Antibody edits against a Bradyrhizobium DUF2158 protein

A glutamine, set between a pair of glycines and a proline, is the landmark of this site on a DUF2158 domain-containing protein from Bradyrhizobium. Nonpolar strand residues lie beside its loop, and an acidic tail follows. The binder is an antibody Fv. All structures here are computed, as is every verdict on whether an edit helps, harms or preserves binding; nothing is measured.

Target: MELKAGDIVMLKSGGQPLTVAEVKGEDVLCVWMGMEGDLFRETLPLATLIQVEEDEDDEEEDDEDDE

Starting antibody: VH: QVQLQESGPGLVKPSETLSLTCTVSGGSISNGNYLWGWIRQPPGKGLEWIGSIFFNGFTSYNPSLKSRVTISVDTSKNQFSLKMNSMTAADTAVYYCARLKTFYYLSEGGDASYVLDYWGQGTLVTVSS VL: QSALTQPPSVSGAPGQRVAISCTGSSANKDDFGDVHWYQQLPRTAPKLLIYGNSQRASGVPDRFSGSQSGTSASLVITGLQPEDEADYFCQSFEIRRIRVVFGTGTKVTVL

The two are predicted to dock like this:
């Protein structure tokens, strides 16, 4: 599993998704908003995380022009 | 102890937007361990998951419905809501709200699952002219 | 989108044993995990019956049992009772997509 800043992850035990802020080896700095709007950040081991896959993306495919 | 109750119109005209609200009582919607979901069931048919939302607004949708569905949460009212655009006769169904609770095995390599442990009573939505 | 496959119906006489299979798609083998089961009595909402493959929800009689092996799960009802006549759905969760997957549903008829 390769993570980068901006990726969405969850703990393997579930719960709200977290945003990856920084990856340093096996240490992943994660950020999230708390219930009262506070910003939290914690460094979590890579082994405790699952990357959430993007839904069908907003990426627009180039149309081939009709000829 | 936790109870969920759907509210909204039972009749919707074709092409219009369905709007439903689920009110949660006996527990707080502001809990990071729960998802809050919408499920529908056409008469005599199976269950179809529409989408779910965490209390912080993070949503996940059924890909087949995603283009016309919006789920939102209002933590101050302990409610979450469904909007579904462009309704057709095929959307006639009983609509349920539900709480999804994390279930986690301690076994090596296991990932969490979610189980629907509380359901609303359901509300029939008919799409008819 | 993807669904878990269940037989459309099963039947048995009172006191008999019935089993309901719940089979994952081979295309989604990494998504088949713990299976949960719901009982839906006529004109009512589904209610949780079995979670985590084999754990009975509160108040569920021990004649209901569940198991899982590979990409298949099973719900077994022994000592079938008239009140067990209902629809039964299995459900899994794809954590990487935060997605609920229901089975196609099985109607149990008590003869």
């Amino acid at each position: 599993m390769e993570l980068k800043a901006g990726d969405i992850v969850m703990l393997k035990s579930g719960g709200q998704p977290l945003t990856v802020a920084e990856v340093k080896g096996e240490d992943v700095l994660c950020v999230w908003m708390g219930m009262e709007g506070d910003l939290f950040r914690e460094t979590l081991p890579l082994a405790t995380l699952i990357q959430v896959e993007e839904d069908e993306d907003d990426e627009e495919e180039d149309d081939e022009d009709d000829e | 102890q936790v109870q969920l109750q759907e509210s909204g119109p039972g009749l919707v005209k074709p092409s219009e937007t369905l709007s439903l609200t689920c009110t949660v009582s006996g527990g707080s919607i502001s809990n990071g361990n729960y998802l809050w979901g919408w499920i529908r069931q056409p008469p005599g048919k199976g269950l179809e998951w529409i989408g779910s939302i965490f209390f912080n607004g993070f949503t996940s949708y059924n890909p087949s419905l995603k283009s016309r569905v919006t789920i939102s949460v209002d933590t101050s009212k302990n409610q979450f809501s469904l909007k579904m655009n462009s309704m057709t006769a095929a959307d006639t169904a009983v609509y349920y709200c539900a709480r999804l609770k994390t279930f986690y095995y301690l076994s090596e390599g296991g990932d969490a699952s979610y189980v629907l442990d509380y359901w609303g009573q359901g509300t029939l939505v008919t799409v008819s002219s | 989108q993807s669904a878990l496959t269940q037989p459309p119906s099963v039947s048995g006489a009172p006191g008999q044993r019935v089993a309901i299979s719940c089979t994952g798609s081979s295309a989604n083998k990494d998504d088949f995990g713990d299976v949960h089961w719901y009982q839906q009595l006529p004109r009512t909402a589904p209610k949780l019956l079995i979670y985590g493959n084999s754990q009975r929800a509160s108040g569920v009689p021990d004649r209901f049992s569940g198991s899982q092996s590979g990409t298949s799960a099973s719900l077994v009802i022994t000592g079938l009772q008239p009140e067990d006549e209902a629809d039964y759905f299995c459900q899994s969760f794809e954590i990487r997509r935060i997605r609920v997957v229901f089975g196609t549903g099985t109607k149990v008829t008590v003869l």

The prefixes H: and L: mark the antibody's heavy and light chains, each numbered sequentially, and unprefixed residues belong to the target. The landmark glutamine is Q16. Each design edits the best design so far and is compared with it.

1. Is H:G32L + H:Y114A + L:I95V expected to increase affinity for the target? Prediction: No, a large decrease is expected, and the starting antibody stays. In it, H:G32 in CDR-H1 forms a backbone hydrogen bond with Q16, H:Y114 in CDR-H3 hydrogen-bonds to the G15 backbone, and L:I95 in CDR-L3 rests against I50. Alanine cannot replace the tyrosine's hydroxyl, but the variant cannot be placed reliably and any of the three edits could be responsible.

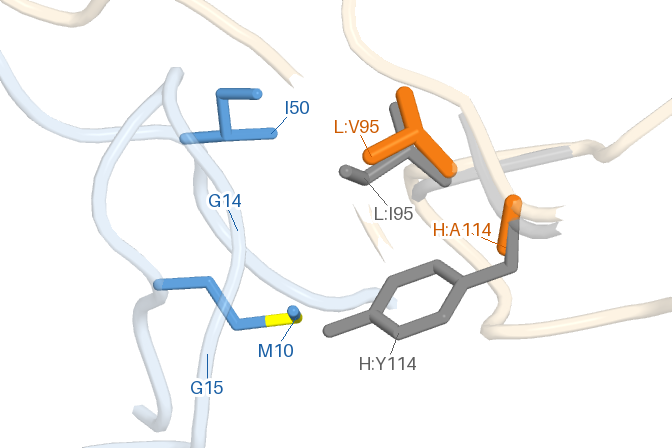
L:I95V and H:Y114A, overlaid on the earlier pose near M10, G14, G15 and I50, with old side chains gray, new ones orange and target residues blue. These views use one predicted model apiece and draw its polar contacts as dashes; the description keeps to bonds found in a majority of the models.

2. Does binding get worse or better with H:F58Y? Prediction: Most likely neither, so the edit is not kept. This CDR-H2 ring lies against I8 and P17 both before and after. Those nonpolar side chains suit an aromatic face, and the added hydroxyl appears to contribute little.

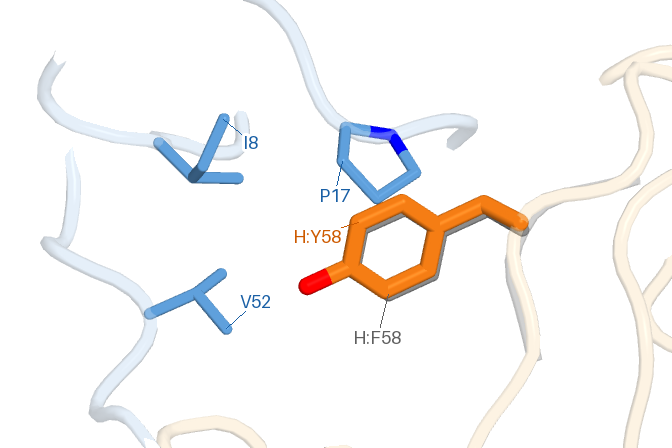
H:F58Y beside I8, P17 and V52.

3. What effect does H:S60E have on affinity? Prediction: Affinity decreases, and the serine stays. H:S60, in CDR-H2, has no persistent contact with the target, and the variant's position is uncertain, so contacts do not explain the result. An extra negative charge may be unwelcome near the acidic tail.

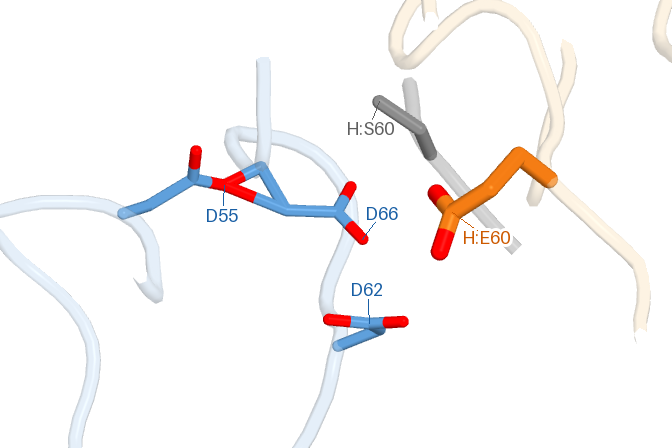
H:S60E with the target's D55, D62 and D66.

4. Does binding rise after H:F58L + H:D111W + L:R97Y? Prediction: No, it falls, and all three are dropped. The edits remove the ring against I8 and P17, put a bulky indole where CDR-H3's H:D111 meets I50, and take away the charge that pairs L:R97 with E53. With no dependable model of the new complex, their effects cannot be separated.

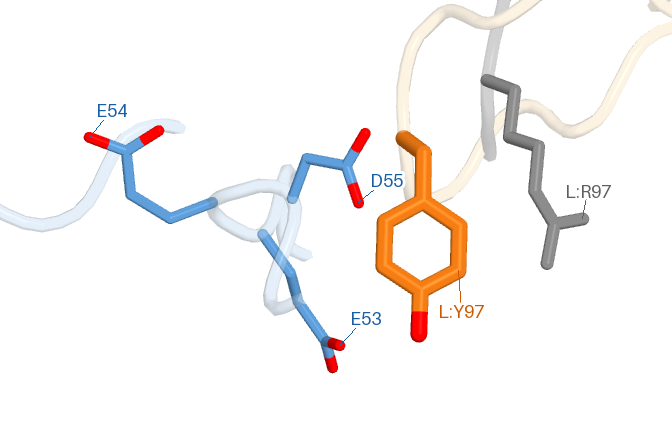
L:R97Y near E53, E54 and D55.

5. Would H:F55M + H:Y114D make this a better or a worse binder? Prediction: A far worse binder, so neither edit stays. H:F55 in CDR-H2 sits against Q16 and M35, and methionine trades its flat ring for a flexible chain. Aspartate at H:114 is short and charged, probably a poor substitute for the tyrosine that reaches G15. The variant's placement is unresolved, and either edit may contribute.

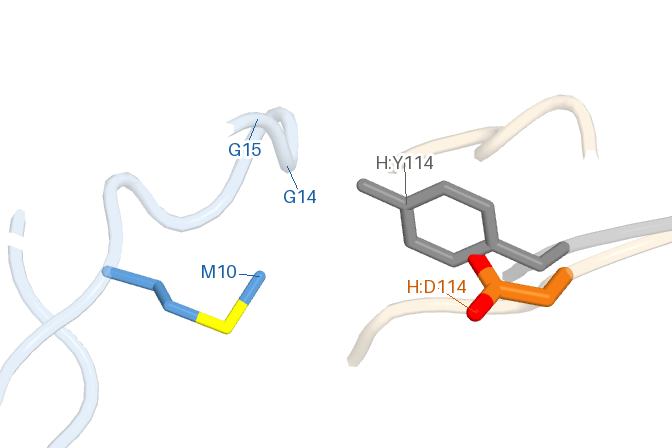
H:Y114D superimposed on the earlier pose, with M10, G14 and G15.

6. Is H:G32S + H:F58Y + H:F103H expected to increase affinity? Prediction: Yes, an increase is expected, and all three edits carry forward. H:Y58 keeps the contacts with I8 and P17. H:S32 only grazes G15 and Q16, without the glycine's backbone bond, and H:103 in CDR-H3 holds no lasting contact as either residue. H:T102 also loses its hydrogen bond to the S13 backbone, so the contacts do not account for the gain. Since H:F58Y alone made no evident difference, the other edits or the combination probably matter.

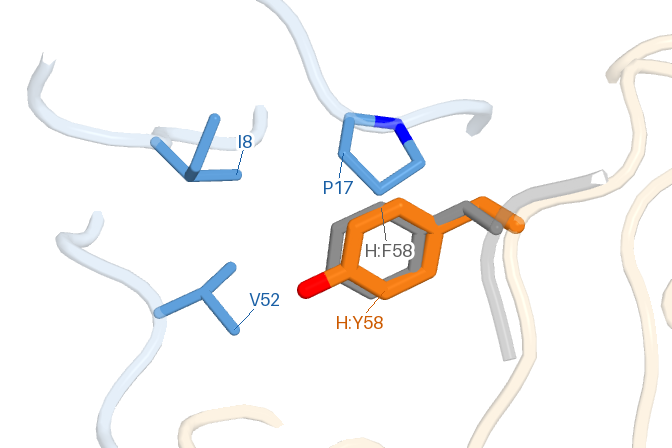
H:F58Y with I8, P17 and V52 alongside.

7. Does binding get worse or better with H:Y114L? Prediction: Much worse, most likely, and the tyrosine stays. Leucine is hydrophobic but has neither the ring nor the hydroxyl that bonds to G15, and the variant finds no convincing pose. Glycines leave their backbone exposed, which plausibly suits a long side chain with a polar tip. This single edit isolates H:Y114 and agrees with designs 1 and 5.

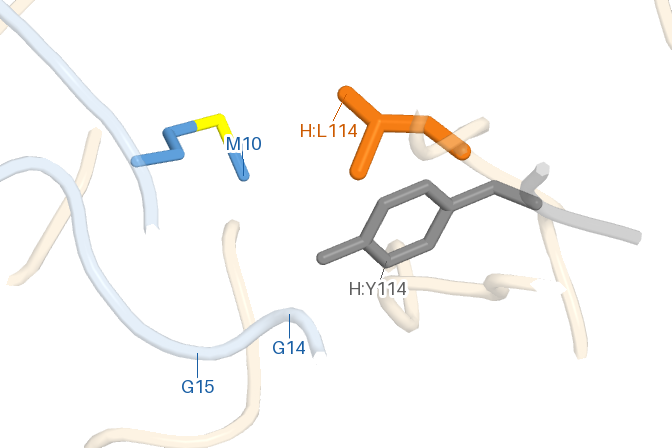
H:Y114L next to M10, G14 and G15.

8. How does H:F55Y + H:Y61W affect affinity? Prediction: There is no discernible effect, and neither edit is adopted. The new tyrosine at H:55 still leans on M35 but no longer on Q16, while H:61, also in CDR-H2, stays out of regular contact. A ring against the methionine may be all that H:55 needs to supply.

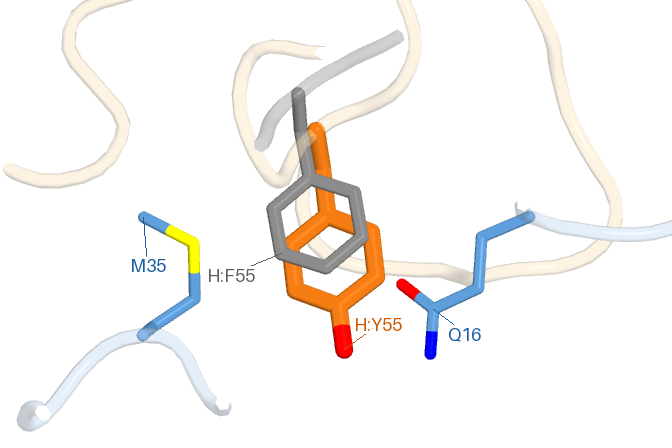
H:F55Y with Q16 and M35.

9. Does binding rise after H:T102R + H:D111Q + L:R97N? Prediction: No, it falls steeply, and the edits are discarded. H:T102 in CDR-H3 skims S13, G14 and G15, where a long arginine could be hard to fit. The other edits alter the residue against I50 and give up the salt bridge to E53. The new complex is too uncertain to single out a cause.

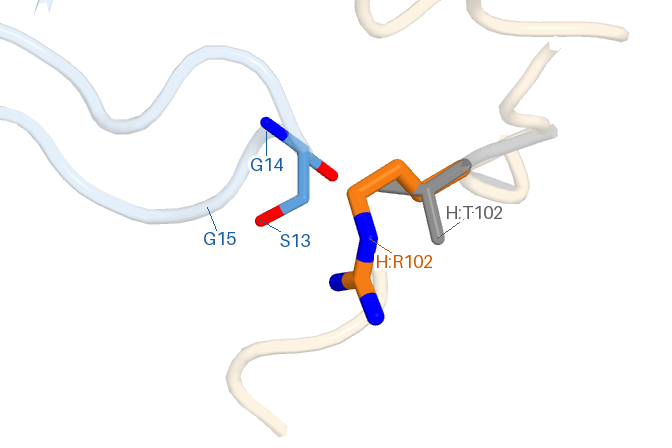
H:T102R laid over the earlier pose, near S13, G14 and G15.

10. Would H:Y104K + L:R97S make a better or a worse binder? Prediction: A worse binder, so both are dropped. H:Y104 in CDR-H3 lies along K12 and S13, and lysine would bring like charges together there. Serine at L:97 cannot form the salt bridge with E53. Both explanations are plausible, but no trustworthy pose emerges to distinguish them.

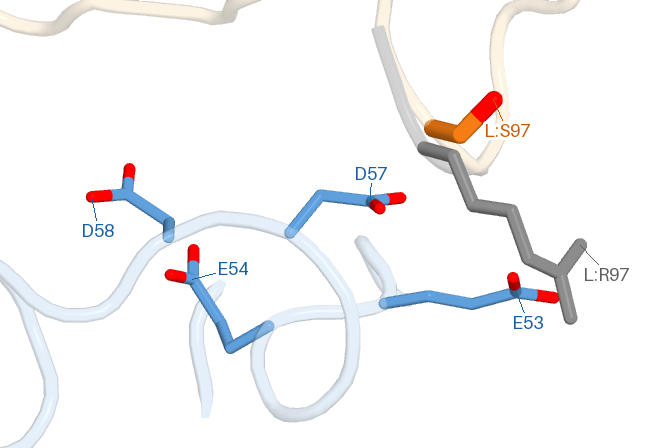
L:R97S near E53, E54, D57 and D58.

11. Is H:D111L expected to increase affinity? Prediction: No, little change is expected, and the aspartate stays. Leucine keeps the contact with I50 and adds one with K12. A nonpolar side chain might seem the better partner for isoleucine, yet this position appears to accept either, and its negative charge seems dispensable.

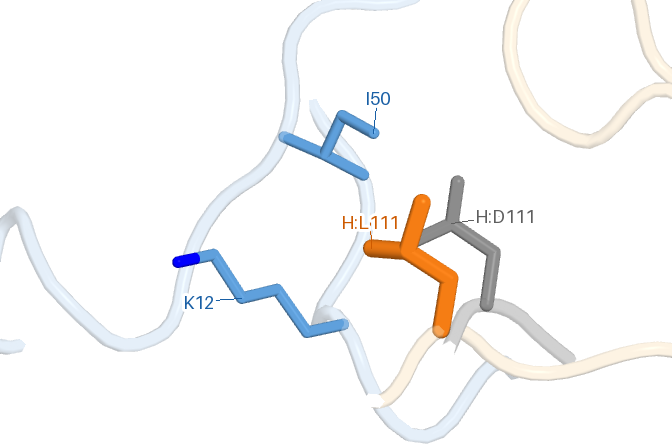
H:D111L with K12 and I50.

12. Does binding get worse or better with L:R99G? Prediction: Much worse, most likely, so the arginine is retained. In the best design so far, this CDR-L3 residue forms a salt bridge with D55. Glycine removes the charge and may also loosen a loop whose other residues touch M10, I50, V52 and E53. The variant cannot be positioned with confidence.

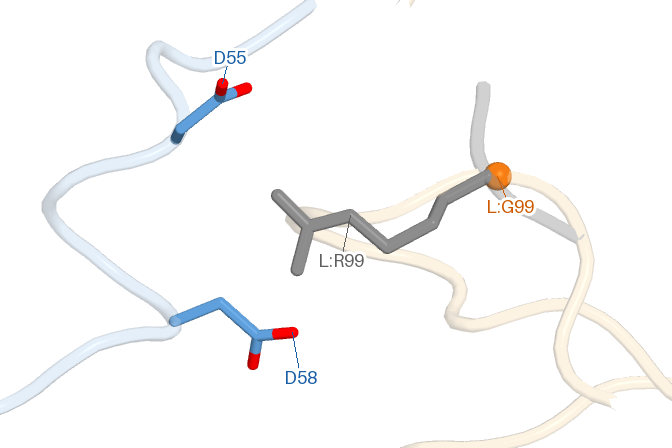
L:R99G overlaid on the earlier pose, with D55 and D58.

13. What does H:S30K do to affinity? Prediction: It has no discernible effect, and the edit is not kept. Serine and lysine both touch M35 from CDR-H1, while the salt bridge between framework residue H:K66 and D55 disappears in the variant. Position H:30 seems to have room for a longer side chain, but the new charge gains no steady partner.

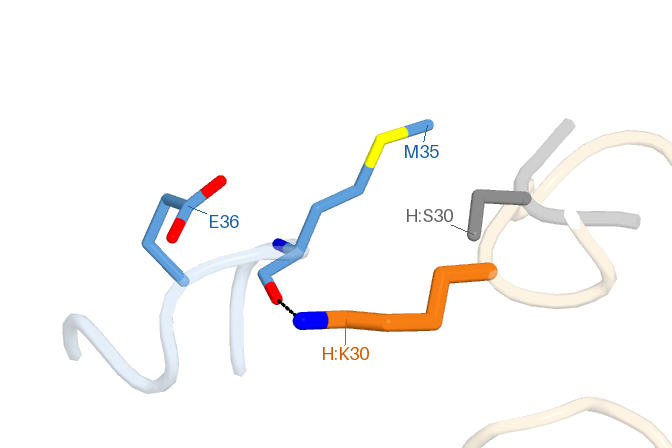
H:S30K near M35 and E36.

14. Does binding rise after H:Y34L + H:T102P? Prediction: Yes, it rises sharply, and both edits carry forward. H:34 in CDR-H1 has no stable target contact before or after. H:P102 brushes S13 and G14, where threonine also brushed G15, and H:D111 loses its contact with I50. The contacts thus offer no explanation. Proline may steady CDR-H3, or the smaller leucine may let the loops settle differently, but neither edit is tested alone.

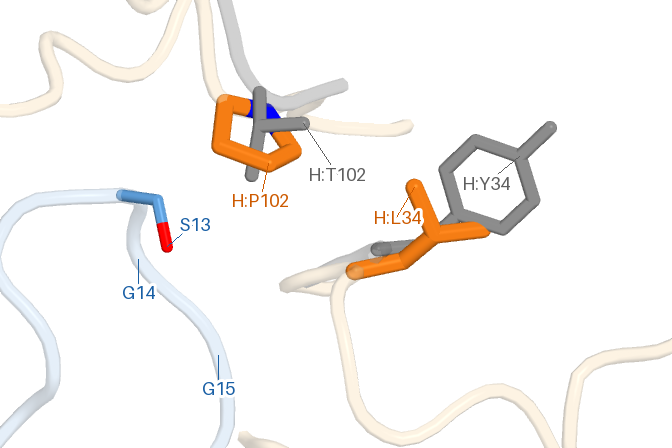
H:T102P and H:Y34L, with S13, G14 and G15.

15. Would H:S30D + H:Y104L + H:A112I make a better or a worse binder? Prediction: A much worse binder, and none is kept. H:S30 only just reaches M35, whereas H:Y104 covers K12 and S13. H:A112 in CDR-H3 nestles against S13 and bonds backbone to backbone with K12. A branched isoleucine could crowd that close approach, and leucine at H:104 gives up the ring, but without a credible pose these remain guesses.

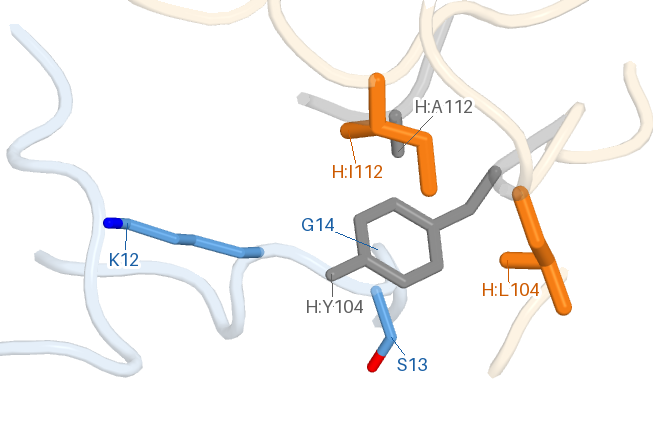
H:A112I and H:Y104L near K12, S13 and G14.

16. Is H:S32K + L:R99E expected to increase affinity? Prediction: No, a large decrease is expected, and both are dropped. By now H:S32 sits against Q16 with the backbone hydrogen bond restored, and lysine may be too large there. L:R99 no longer has a steady contact, but glutamate reverses its charge near the acidic tail. The variant's pose is unreliable, so repulsion is only an inference, though one consistent with design 12.

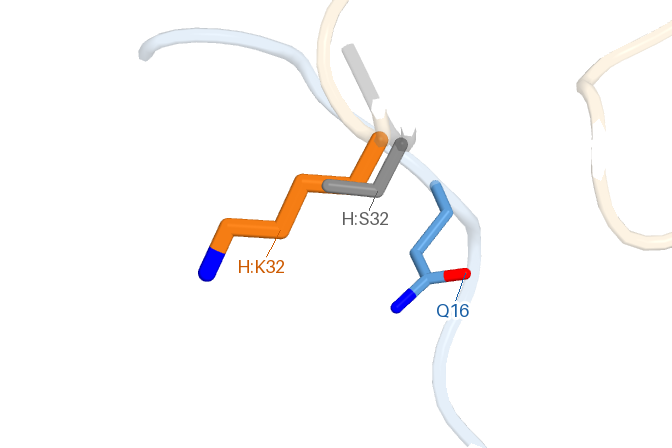
H:S32K beside Q16.

17. Does binding get worse or better with H:L106P? Prediction: Better, most likely, and the edit is kept. Neither leucine nor proline at this CDR-H3 position makes sustained contact with the target, so any benefit is presumably indirect. Proline restricts the backbone and may favor the loop shape that presents H:Y104, H:A112 and H:Y114.

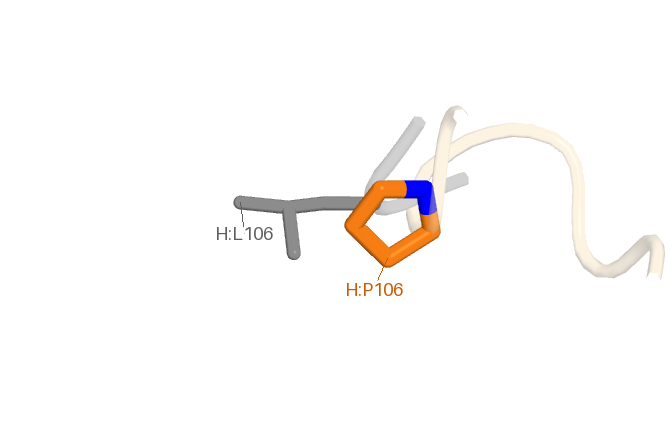
H:L106P, with no target residue close enough to draw.

The best design overall is design 17, which carries H:G32S + H:Y34L + H:F58Y + H:T102P + H:F103H + H:L106P. It is predicted to bind far better than the starting antibody, with moderate confidence in the modelled interface.

Final antibody: VH: QVQLQESGPGLVKPSETLSLTCTVSGGSISNSNLLWGWIRQPPGKGLEWIGSIFFNGYTSYNPSLKSRVTISVDTSKNQFSLKMNSMTAADTAVYYCARLKPHYYPSEGGDASYVLDYWGQGTLVTVSS VL: QSALTQPPSVSGAPGQRVAISCTGSSANKDDFGDVHWYQQLPRTAPKLLIYGNSQRASGVPDRFSGSQSGTSASLVITGLQPEDEADYFCQSFEIRRIRVVFGTGTKVTVL

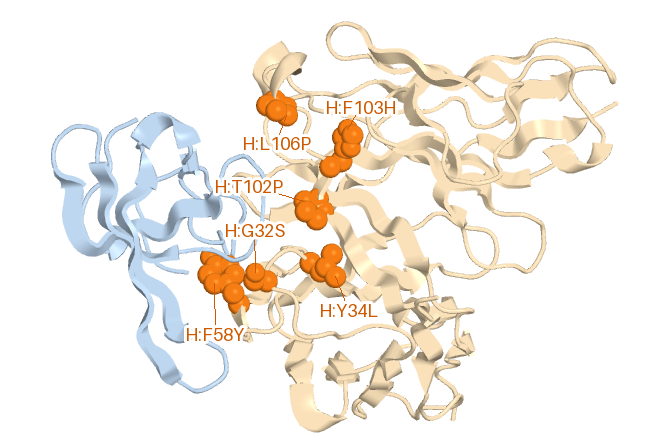
The whole final complex, with the target pale blue, the antibody pale orange and side chains that differ from the start shown as orange spheres.

What does this target want from a binder? The predictions favor a close fit around the loop from K12 to P17. The clearest requirement is tyrosine at H:114, bonding to the G15 backbone. Small residues at H:32 and H:112 make backbone bonds with Q16 and K12, and H:N56 adds a hydrogen bond to Q16. Aromatic rings surround them: H:F54 over G15 to P17, H:Y104 along K12 and S13, and phenylalanine or tyrosine at H:55 and H:58, against M35 and the I8/P17 patch respectively. Several of these preferences rest on combined edits or modelled contacts alone.

From the light chain, the models favor nonpolar L:I95 and L:I98 against M10, I50 and V52, with arginines toward the acidic tail: L:R96 and L:R97 at E53, and L:R99, despite its intermittent salt bridge to D55. H:30 and H:111 tolerate some variation. Proline is favored at H:106, and at H:102 when paired with H:L34, suggesting that loop shape matters alongside direct contact. The predictions argue against replacing H:Y114, removing the arginine at L:97 or L:99, adding negative charge near the tail, and forcing bulky side chains against the target's glycine-rich loop.